# Mutating a nanobody against a Poribacteria Smr domain-containing protein

The target was an Smr domain-containing protein from Poribacteria bacterium, possibly a single domain of it.

Target sequence: MKVLDLHGVRHKEVSGLVENLIHSSKEPIFKIIVGNSNRMLELVSEVLVKHSFKYDYENWSNMGAIVAYKDIE

Starting nanobody, numbered sequentially along the chain: DVQLVESGGGLVQAGGSLRLSCAASGFTGETAYSYWGRQAPGKGREWVSGISGSSGYIAYASSVKGRFTISRDNAKNTLYLQMNNLKPEDTALYYCVKMVRVLNPRSGRYALPEYWGQGTQVTVSS

Backbone model:
């Protein structure tokens, strides 16, 4: 599973990095580390929804990471 | 207790076929995604094929596309991998992974734990 770590990434760069991850990954599932930032999650989720990805937290003890996965075309 | 058990591996000649099964039991959440991976001796894990919980999205690694077919029987709670035109480079331990959406009833928050089978060995002779 590919991992994209967004710690220290400027908000203006986030959308491009997520787009690159989606287009470069052959596997339709990946992990994104967003940290404790609601703003970061919002930027990430906008791109994910645009490409028909769903996401959930990796687990209940790590709220800084999400797992994105595709359910339908 | 949740459990995934793979079966159907074995020794086969190049050009042959095998059908792998992954039987799931003890799961209580919604399946979000399931996939087959493989690990050849001395190599890292490779994602092979995945199927979404709805079966509305199916994907394959380029190395197996056109030769392998993933499917699921929801009544039997079983994931399959039909492997045709097998090649020596397909030799690996094949394992299934199930990702389940689980609700924490106290917090109302979902998580996506993953569960792994032990794997079944596939050996393709030339």
């Amino acid at each position: 599973m590919k991992v994209l770590d967004l710690h220290g990434v400027r908000h203006k760069e986030v959308s491009g990095l997520v787009e690159n991850l989606i287009h470069s990954s052959k596997e339709p599932i990946f992990k994104i580390i967003v940290g404790n930032s609601n703003r970061m999650l919002e930027l990430v989720s906008e791109v994910l929804v645009k490409h028909s990805f769903k996401y959930d937290y990796e687990n209940w003890s790590n709220m800084g990471a999400i797992v994105a996965y595709k359910d339908i075309e | 207790d949740v459990q995934l058990v793979e079966s159907g591996g074995g020794l086969v000649q190049a050009g042959g076929s095998l059908r792998l099964s992954c039987a799931a039991s003890g799961f209580t959440g919604e399946t979000a995604y399931s996939y087959w991976g493989r690990q050849a001796p001395g190599k890292g894990r490779e994602w092979v094929s995945g199927i979404s919980g709805s079966s509305g999205y199916i994907a394959y690694a380029s190395s197996v596309k056109g030769r392998f077919t993933i499917s699921r029987d929801n009544a039997k709670n079983t994931l399959y991998l039909q492997m045709n035109n097998l090649k020596p480079e397909d030799t690996a331990l094949y394992y299934c992974v199930k990702m389940v959406r689980v609700l924490n009833p106290r917090s109302g928050r979902y998580a996506l734990p993953e569960y792994w089978g032990q794997g079944t060995q596939v050996t393709v002779s030339s």

All structures and binding effects described here came from computation, not experiment.

## Step 1: M99L/V102A

In the binder's CDR3, Met99 lay against target Met1 and Ile29, and Val102 against target Trp60. The pair of mutations was predicted to be advantageous and was carried forward. Leu99 kept only the Ile29 contact, while Ala102 stayed against Trp60 and added a backbone hydrogen bond to it. The smaller alanine may have let the loop approach the indole, though neither mutation was tested alone.

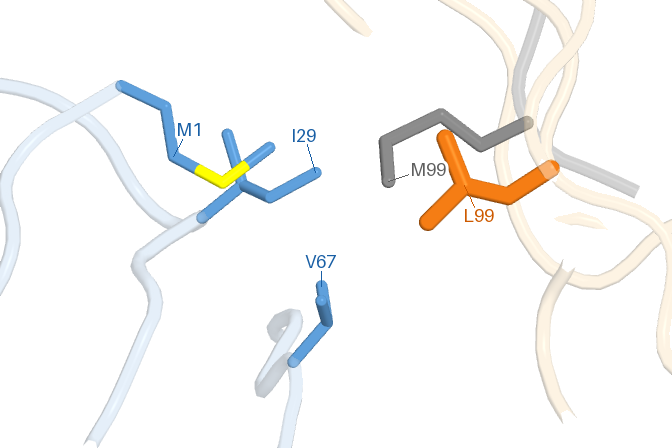
M99L beside target Met1, Ile29 and Val67, with the old side chain gray, the new one orange and target residues blue. In every panel, a dashed line is a polar contact in that particular model; some don't hold up in repeat predictions, and the text doesn't count them.

## Step 2: S52K/L103W

Ser52 in CDR2 hydrogen-bonded to target Asp71, and Leu103 in CDR3 grazed target Trp60. Enlarging both was predicted to be severely damaging. The binder could no longer be placed reliably. Lysine might seem a natural partner for aspartate, but it may have lacked room, and the tryptophan could also have contributed.

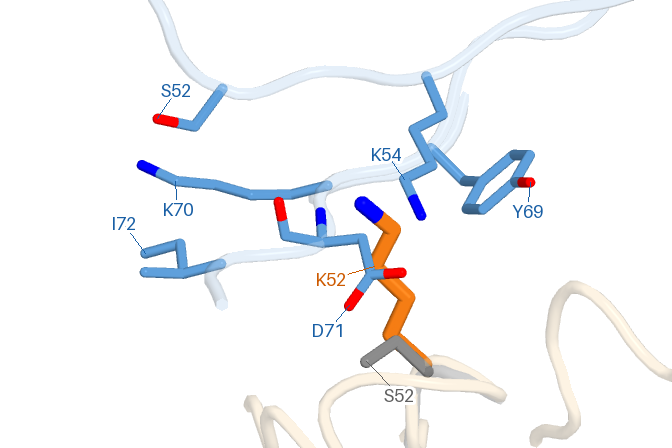
S52K laid onto the earlier design's pose, near target Tyr69, Lys70 and Asp71.

## Step 3: R106G

Arg106 in CDR3 had no lasting contact with the target. Its replacement by glycine was predicted to be advantageous, and R106G joined the best design so far. Glycine made no lasting contact either, so the interface did not explain the gain; greater loop freedom was one possibility.

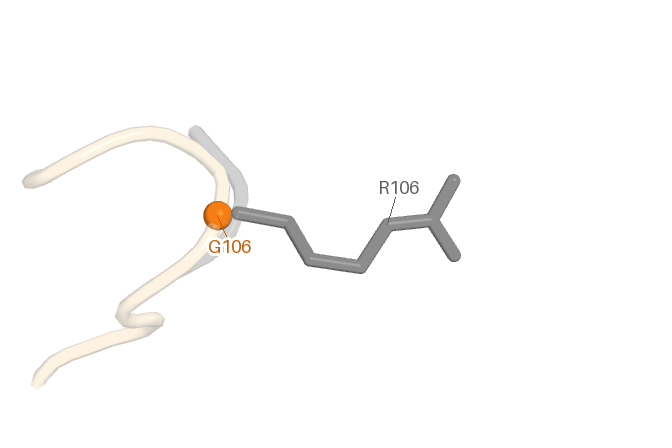
R106G, with no target residue close enough to draw.

## Step 4: Y57I/L103E/A111S

Binder Tyr57, in CDR2, rested on target Pro28, Lys70 and Ile72. In CDR3, Leu103 brushed target Trp60, and Ala111 met target Asn59 and Trp60. Together the mutations were predicted to be highly damaging, and no dependable complex emerged. Losing the aromatic ring or adding polarity beside Trp60 could have been responsible.

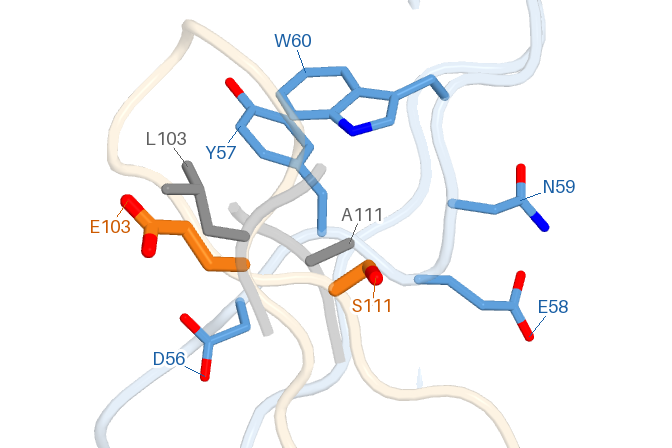
A111S and L103E with the target segment from Asp56 to Trp60.

## Step 5: I58T

Ile58 in CDR2 made no steady contact with the target. Threonine was predicted to be tolerated, with no clear gain, and was not retained. It too stayed off the target. Nearby, binder Ser55 gained hydrogen bonds to target Asp71 as binder Ser54 lost one, and binder Tyr57 left target Pro28, changes that may have cancelled out.

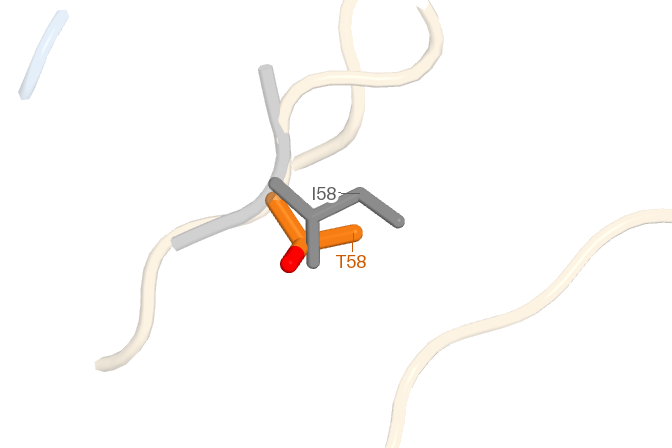
I58T, with no target residue within drawing range.

## Step 6: Y33Q/Y35F/A102L/L112I

In CDR1, Tyr33 contacted target Ile29 and Tyr69, and Tyr35 skimmed Ile29. In CDR3, Ala102 engaged target Trp60, while Leu112 sat on target Asp56, Val67 and Tyr69 and paired backbones with target Tyr57. The combination was predicted to be very damaging and gave no trustworthy binding geometry. Several nonpolar contacts were probably disturbed at once, so no single mutation could be blamed.

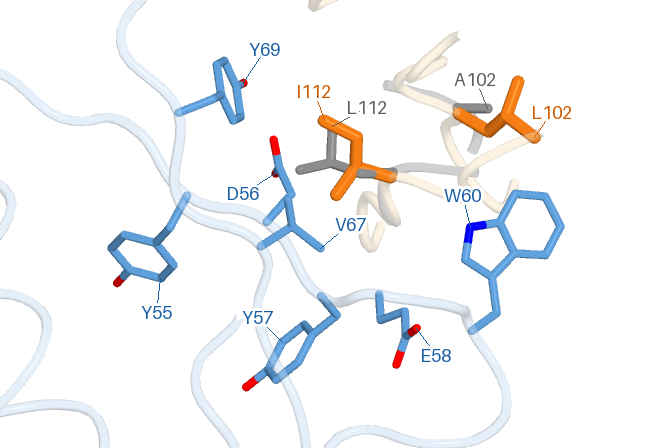
L112I and A102L near target Asp56, Trp60, Val67 and Tyr69.

## Step 7: Y35V

Binder Tyr35 touched target Ile29 only lightly. Valine in its place was predicted to be strongly damaging. It lost that contact, and the CDR2 hydrogen bonds around target Asp71 rearranged. So large a penalty for so small a contact suggested that the ring also supported the binder's own loops.

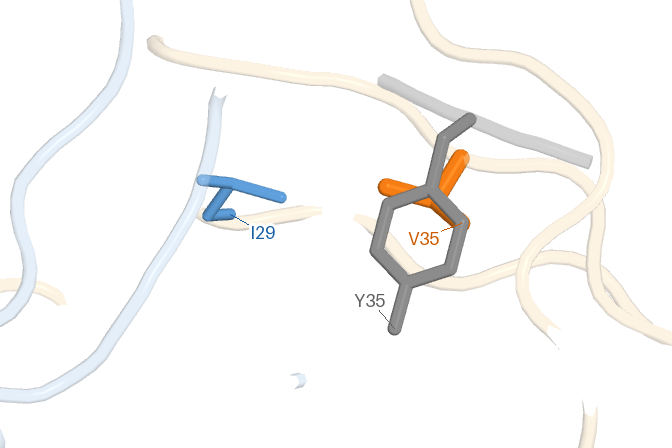
Y35V beside target Ile29.

## Step 8: G53S/R109P

Gly53 in CDR2 just reached target Asp71. Arg109 in CDR3 leaned on target Met63 and made a backbone hydrogen bond to target Trp60. The prediction for this pair was severely damaging. Ser53 made no steady contact, and Pro109 met target Tyr57 and Met63, but binder positions 109 and 102 both lost their bonds to Trp60. Proline's constrained backbone may have distorted the loop, although its effect was not isolated.

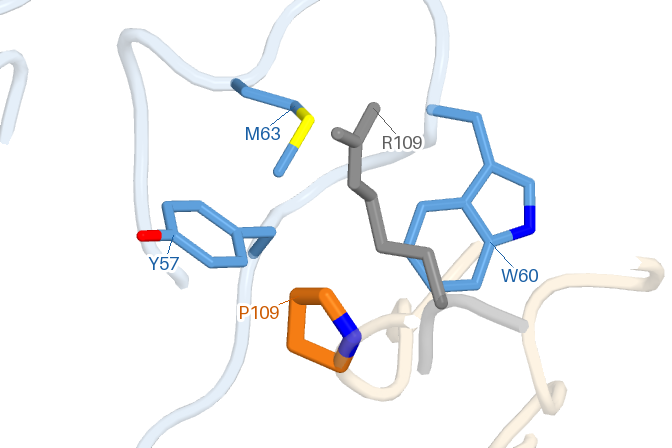
R109P among target Tyr57, Trp60 and Met63.

## Step 9: E30S/L103Y

Glu30 in CDR1 had no regular target partner, and binder Leu103 lay at the edge of target Trp60. The double mutation was predicted to be damaging. Ser30 remained unengaged and Tyr103 only grazed Trp60, leaving the loss unexplained by contacts.

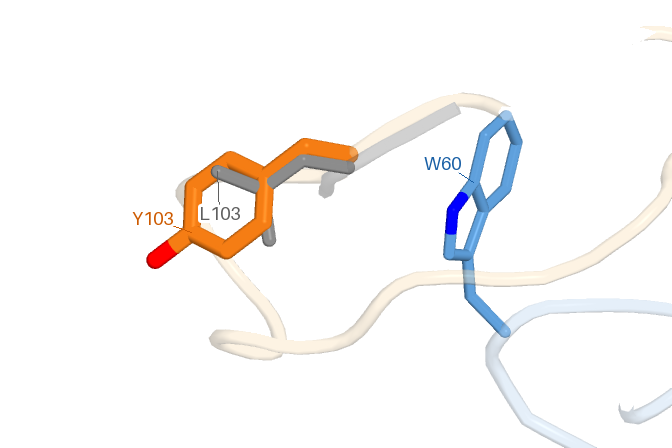
L103Y next to target Trp60.

## Step 10: Y35L/S52V/L103I

Binder Tyr35 and Leu103 lightly touched target Ile29 and Trp60, respectively, while binder Ser52 bonded to target Asp71. These aliphatic replacements were predicted to be highly damaging, with no reliable placement of the binder. Removing the ring at position 35 echoed step 7, and a branched valine may also have crowded Asp71.

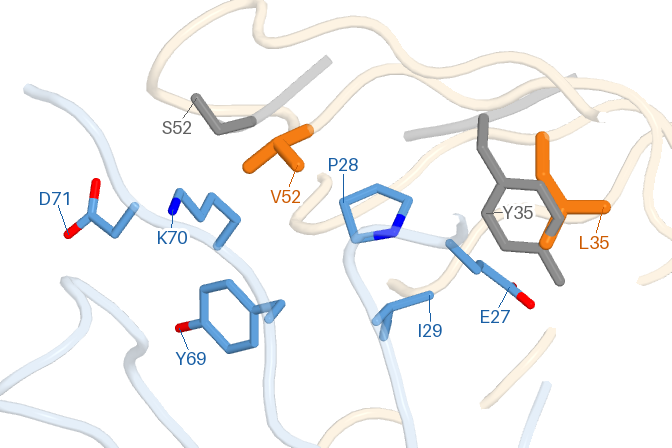
S52V and Y35L near target Pro28, Ile29 and Asp71.

## Step 11: L112E

Binder Leu112 covered target Asp56, Val67 and Tyr69, its backbone bonded to that of target Tyr57. Glutamate alone was predicted to be severely damaging. No convincing complex remained, probably because a negative charge had been put on a largely nonpolar patch beside an aspartate.

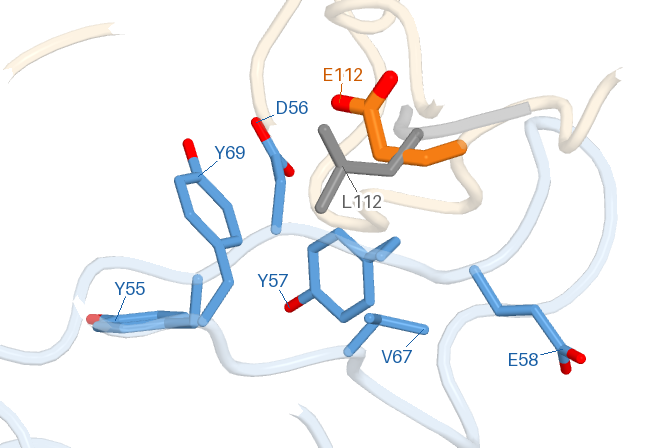
L112E laid onto the earlier design's pose, near target Asp56, Val67 and Tyr69.

## Step 12: S54G/G56Y

In CDR2, Ser54 hydrogen-bonded to target Asp71 through backbone and side chain, and Gly56 skirted target Asp71 and Ile72. Changing both was predicted to be very damaging. Gly54 disengaged, Tyr56 merely brushed Ile72, and some packing against target Pro28 and Tyr69 disappeared. Moving the glycine may have reshaped the turn, which new contacts with target Glu27 and Asp56 apparently did not offset.

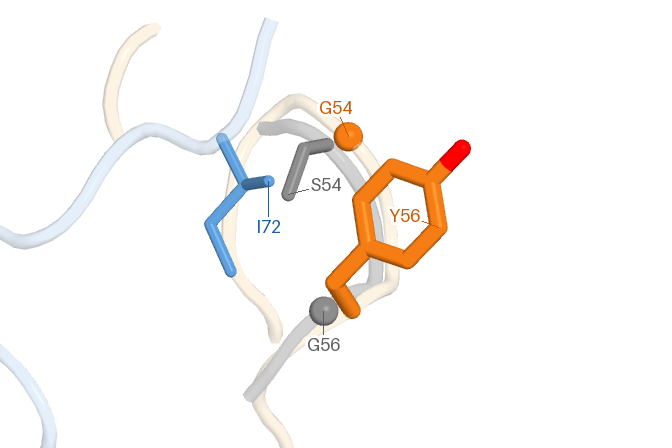
S54G and G56Y near target Ile72, with the old binder laid onto the new pose.

## Step 13: Y57D/L103F/L112W

Binder Tyr57 lay across target Pro28, Lys70 and Ile72, binder Leu103 grazed target Trp60, and binder Leu112 occupied the patch around target Val67. This set was predicted to be strongly damaging. Asp57 lost contact, Phe103 stayed marginal, and Trp112 paired backbones with target Glu58 instead of Tyr57. The binder shifted, bringing its Glu114 near the like-charged Glu58. An oversized residue at 112 and the missing ring at 57 plausibly both contributed.

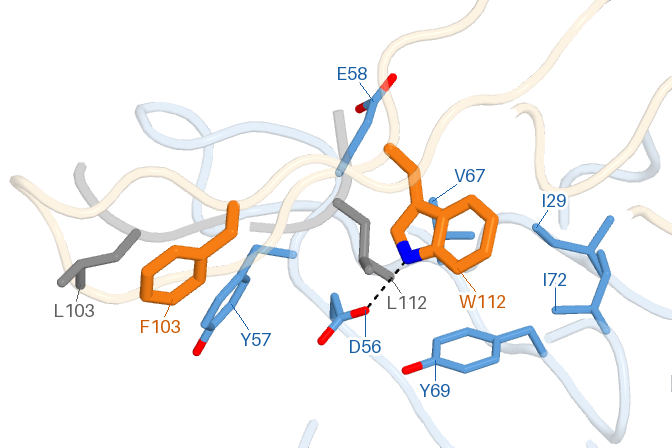
L112W and L103F with target Ile29, Asp56, Glu58, Val67 and Tyr69.

## Step 14: Y57L

Binder Tyr57, which spanned target Pro28, Lys70 and Ile72, was now mutated alone. Leucine was predicted to be highly damaging. It reached only Pro28, and binder Tyr33 lost target Tyr69, although binder Ser55 gained bonds to target Asp71. Hydrophobicity alone seemed insufficient where a broad ring had covered the surface.

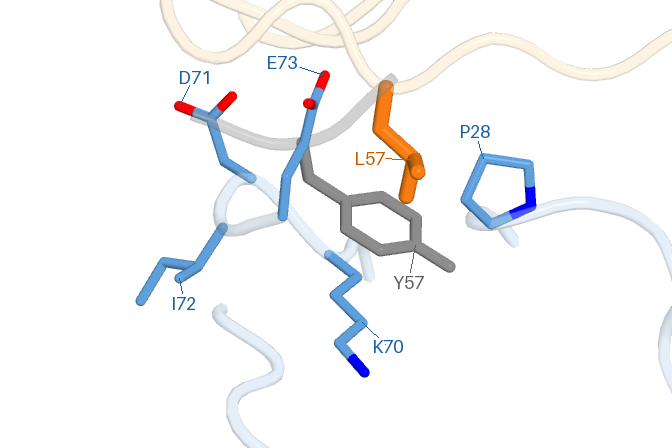
Y57L beside target Pro28, Lys70 and Ile72.

## Step 15: E30S

Binder Glu30 lacked any steady target contact. By itself, serine was predicted to be tolerated, and it was not kept. It formed no new contacts. This neutrality pointed to L103Y, alone or in combination, as the source of the loss in step 9.

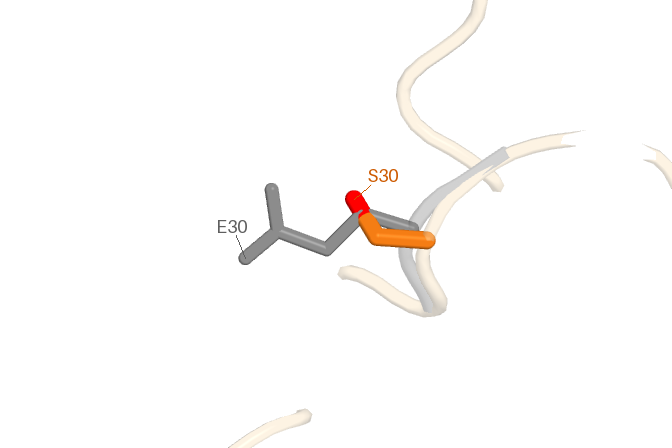
E30S, with no target residue near enough to show.

## Step 16: R101K

Arg101 in CDR3 formed a salt bridge with target Asp56. The change to lysine was predicted to be damaging. Despite its matching charge, Lys101 lost the bridge and only skimmed target Tyr69, while binder Pro113 left target Trp60. Arginine's reach and forked guanidinium group probably mattered.

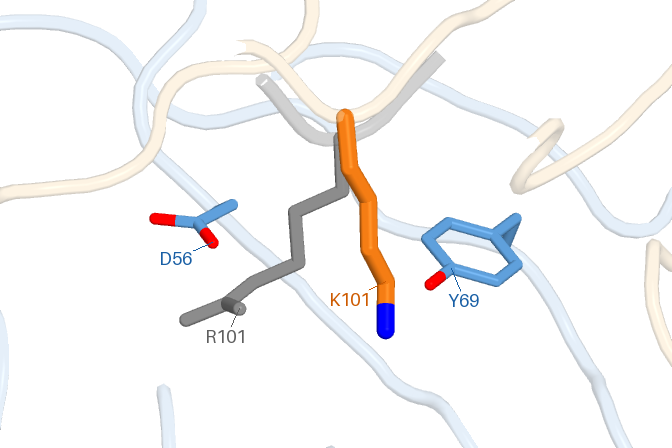
R101K with target Asp56 and Tyr69.

## Step 17: Y33F/S54R

Binder Tyr33 rested on target Ile29 and Tyr69, and binder Ser54 bonded to target Asp71. The two mutations were predicted to be severely damaging. Phe33 preserved the ring's contacts and added target Pro28, whereas Arg54 gave up Asp71 and approached target Lys54. Lost hydrogen bonds and charge repulsion were the likelier cause, though S54R was not tested separately.

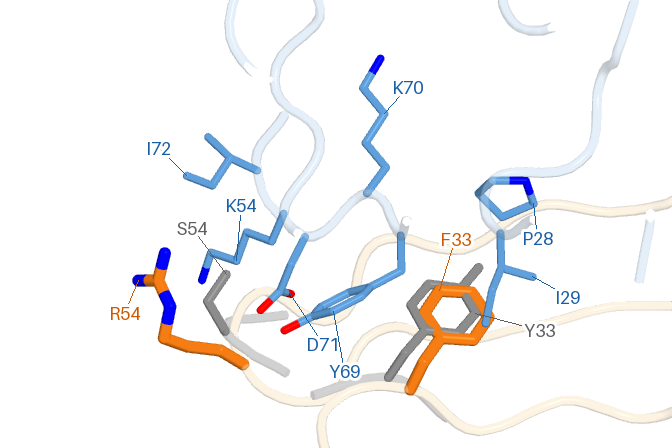
Y33F and S54R near target Ile29, Lys54, Tyr69 and Asp71.

## Step 18: T31I/I58T/L103Y/S107A

Thr31 in CDR1, Ile58 in CDR2 and Ser107 in CDR3 had no lasting target contacts, and binder Leu103 brushed target Trp60. The combination was predicted to be advantageous, and all four mutations entered the best design so far. Ala107 now lay against Trp60, Tyr103 remained peripheral, and Ile31 and Thr58 stayed unengaged. Binder Ser55 gained hydrogen bonds to target Asp71 and the Ile72 backbone. Since I58T had been neutral and L103Y apparently unfavorable, the new alanine contact was a plausible explanation, but T31I or a joint effect could not be excluded.

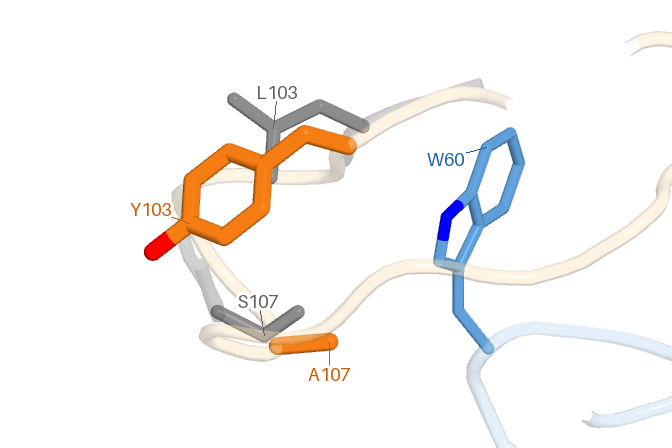
L103Y and S107A around target Trp60.

## Step 19: S52A/R109F/L112M

Binder Ser52 bonded to target Asp71, binder Arg109 engaged target Trp60 and Met63, and binder Leu112 covered target Asp56, Val67 and Tyr69. These mutations were predicted to be advantageous and were retained. Ala52 stayed against Asp71 without the hydrogen bond. Phe109 added target Tyr57 and Met112 added target Tyr55, each keeping the hydrogen bond made by its own backbone. Broader nonpolar contact on a preserved backbone pairing probably helped, although the individual contributions were unresolved.

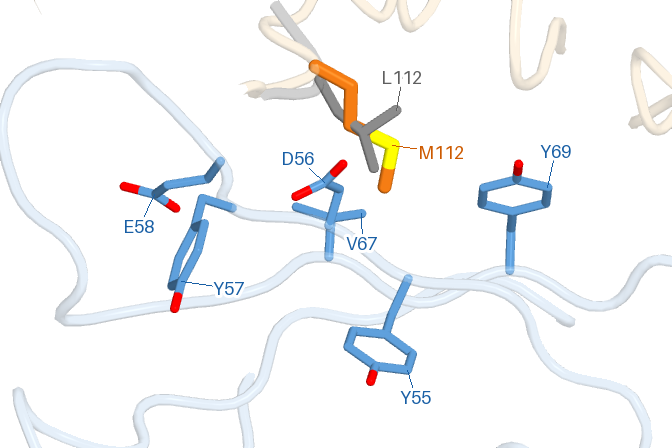
L112M among target Tyr55, Asp56, Val67 and Tyr69.

## The design carrying T31I/S52A/I58T/M99L/V102A/L103Y/R106G/S107A/R109F/L112M

Step 19 gave the best design overall, combining the mutations of steps 1, 3, 18 and 19. It was predicted to be far better than the starting nanobody, with a confidently modelled interface.

Final sequence: DVQLVESGGGLVQAGGSLRLSCAASGFTGEIAYSYWGRQAPGKGREWVSGIAGSSGYTAYASSVKGRFTISRDNAKNTLYLQMNNLKPEDTALYYCVKLVRAYNPGAGFYAMPEYWGQGTQVTVSS

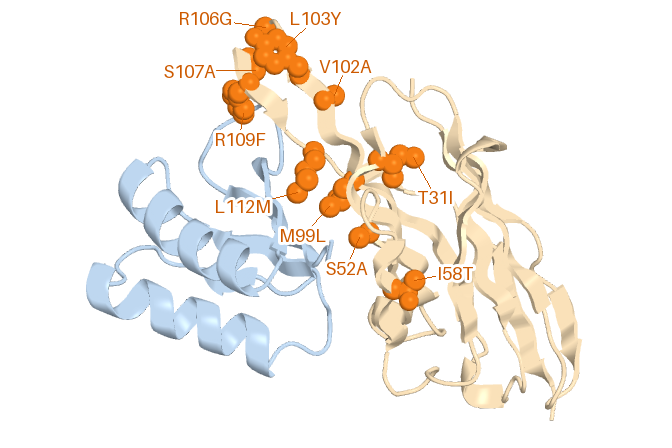
The whole final complex, with the target pale blue, the binder pale orange and side chains that differ from the start as orange spheres.

## What this target wants from a binder

The predictions favored a CDR3 that paired backbones with target Tyr57 and surrounded target Trp60. Binder position 112 suited leucine or methionine over target Val67 and Tyr69, and position 101 suited arginine for the salt bridge to target Asp56. Around Trp60, the best design placed small alanines at 102, 107 and 111 and an aromatic ring at 109, though none was tested alone.

Elsewhere, the predictions favored tyrosine at binder position 57, against target Lys70 and Ile72, and at 35, which joined binder Tyr33 and Leu99 around target Ile29. Near target Asp71 they favored a compact CDR2, with serine or alanine at 52 and hydrogen-bonding serines at 54 and 55.

Single mutations argued against an acid at binder position 112, lysine at 101, and smaller aliphatic residues at 35 or 57. Combined mutations cautioned, less certainly, against bulk at 52, arginine at 54, proline at 109 and tryptophan at 112.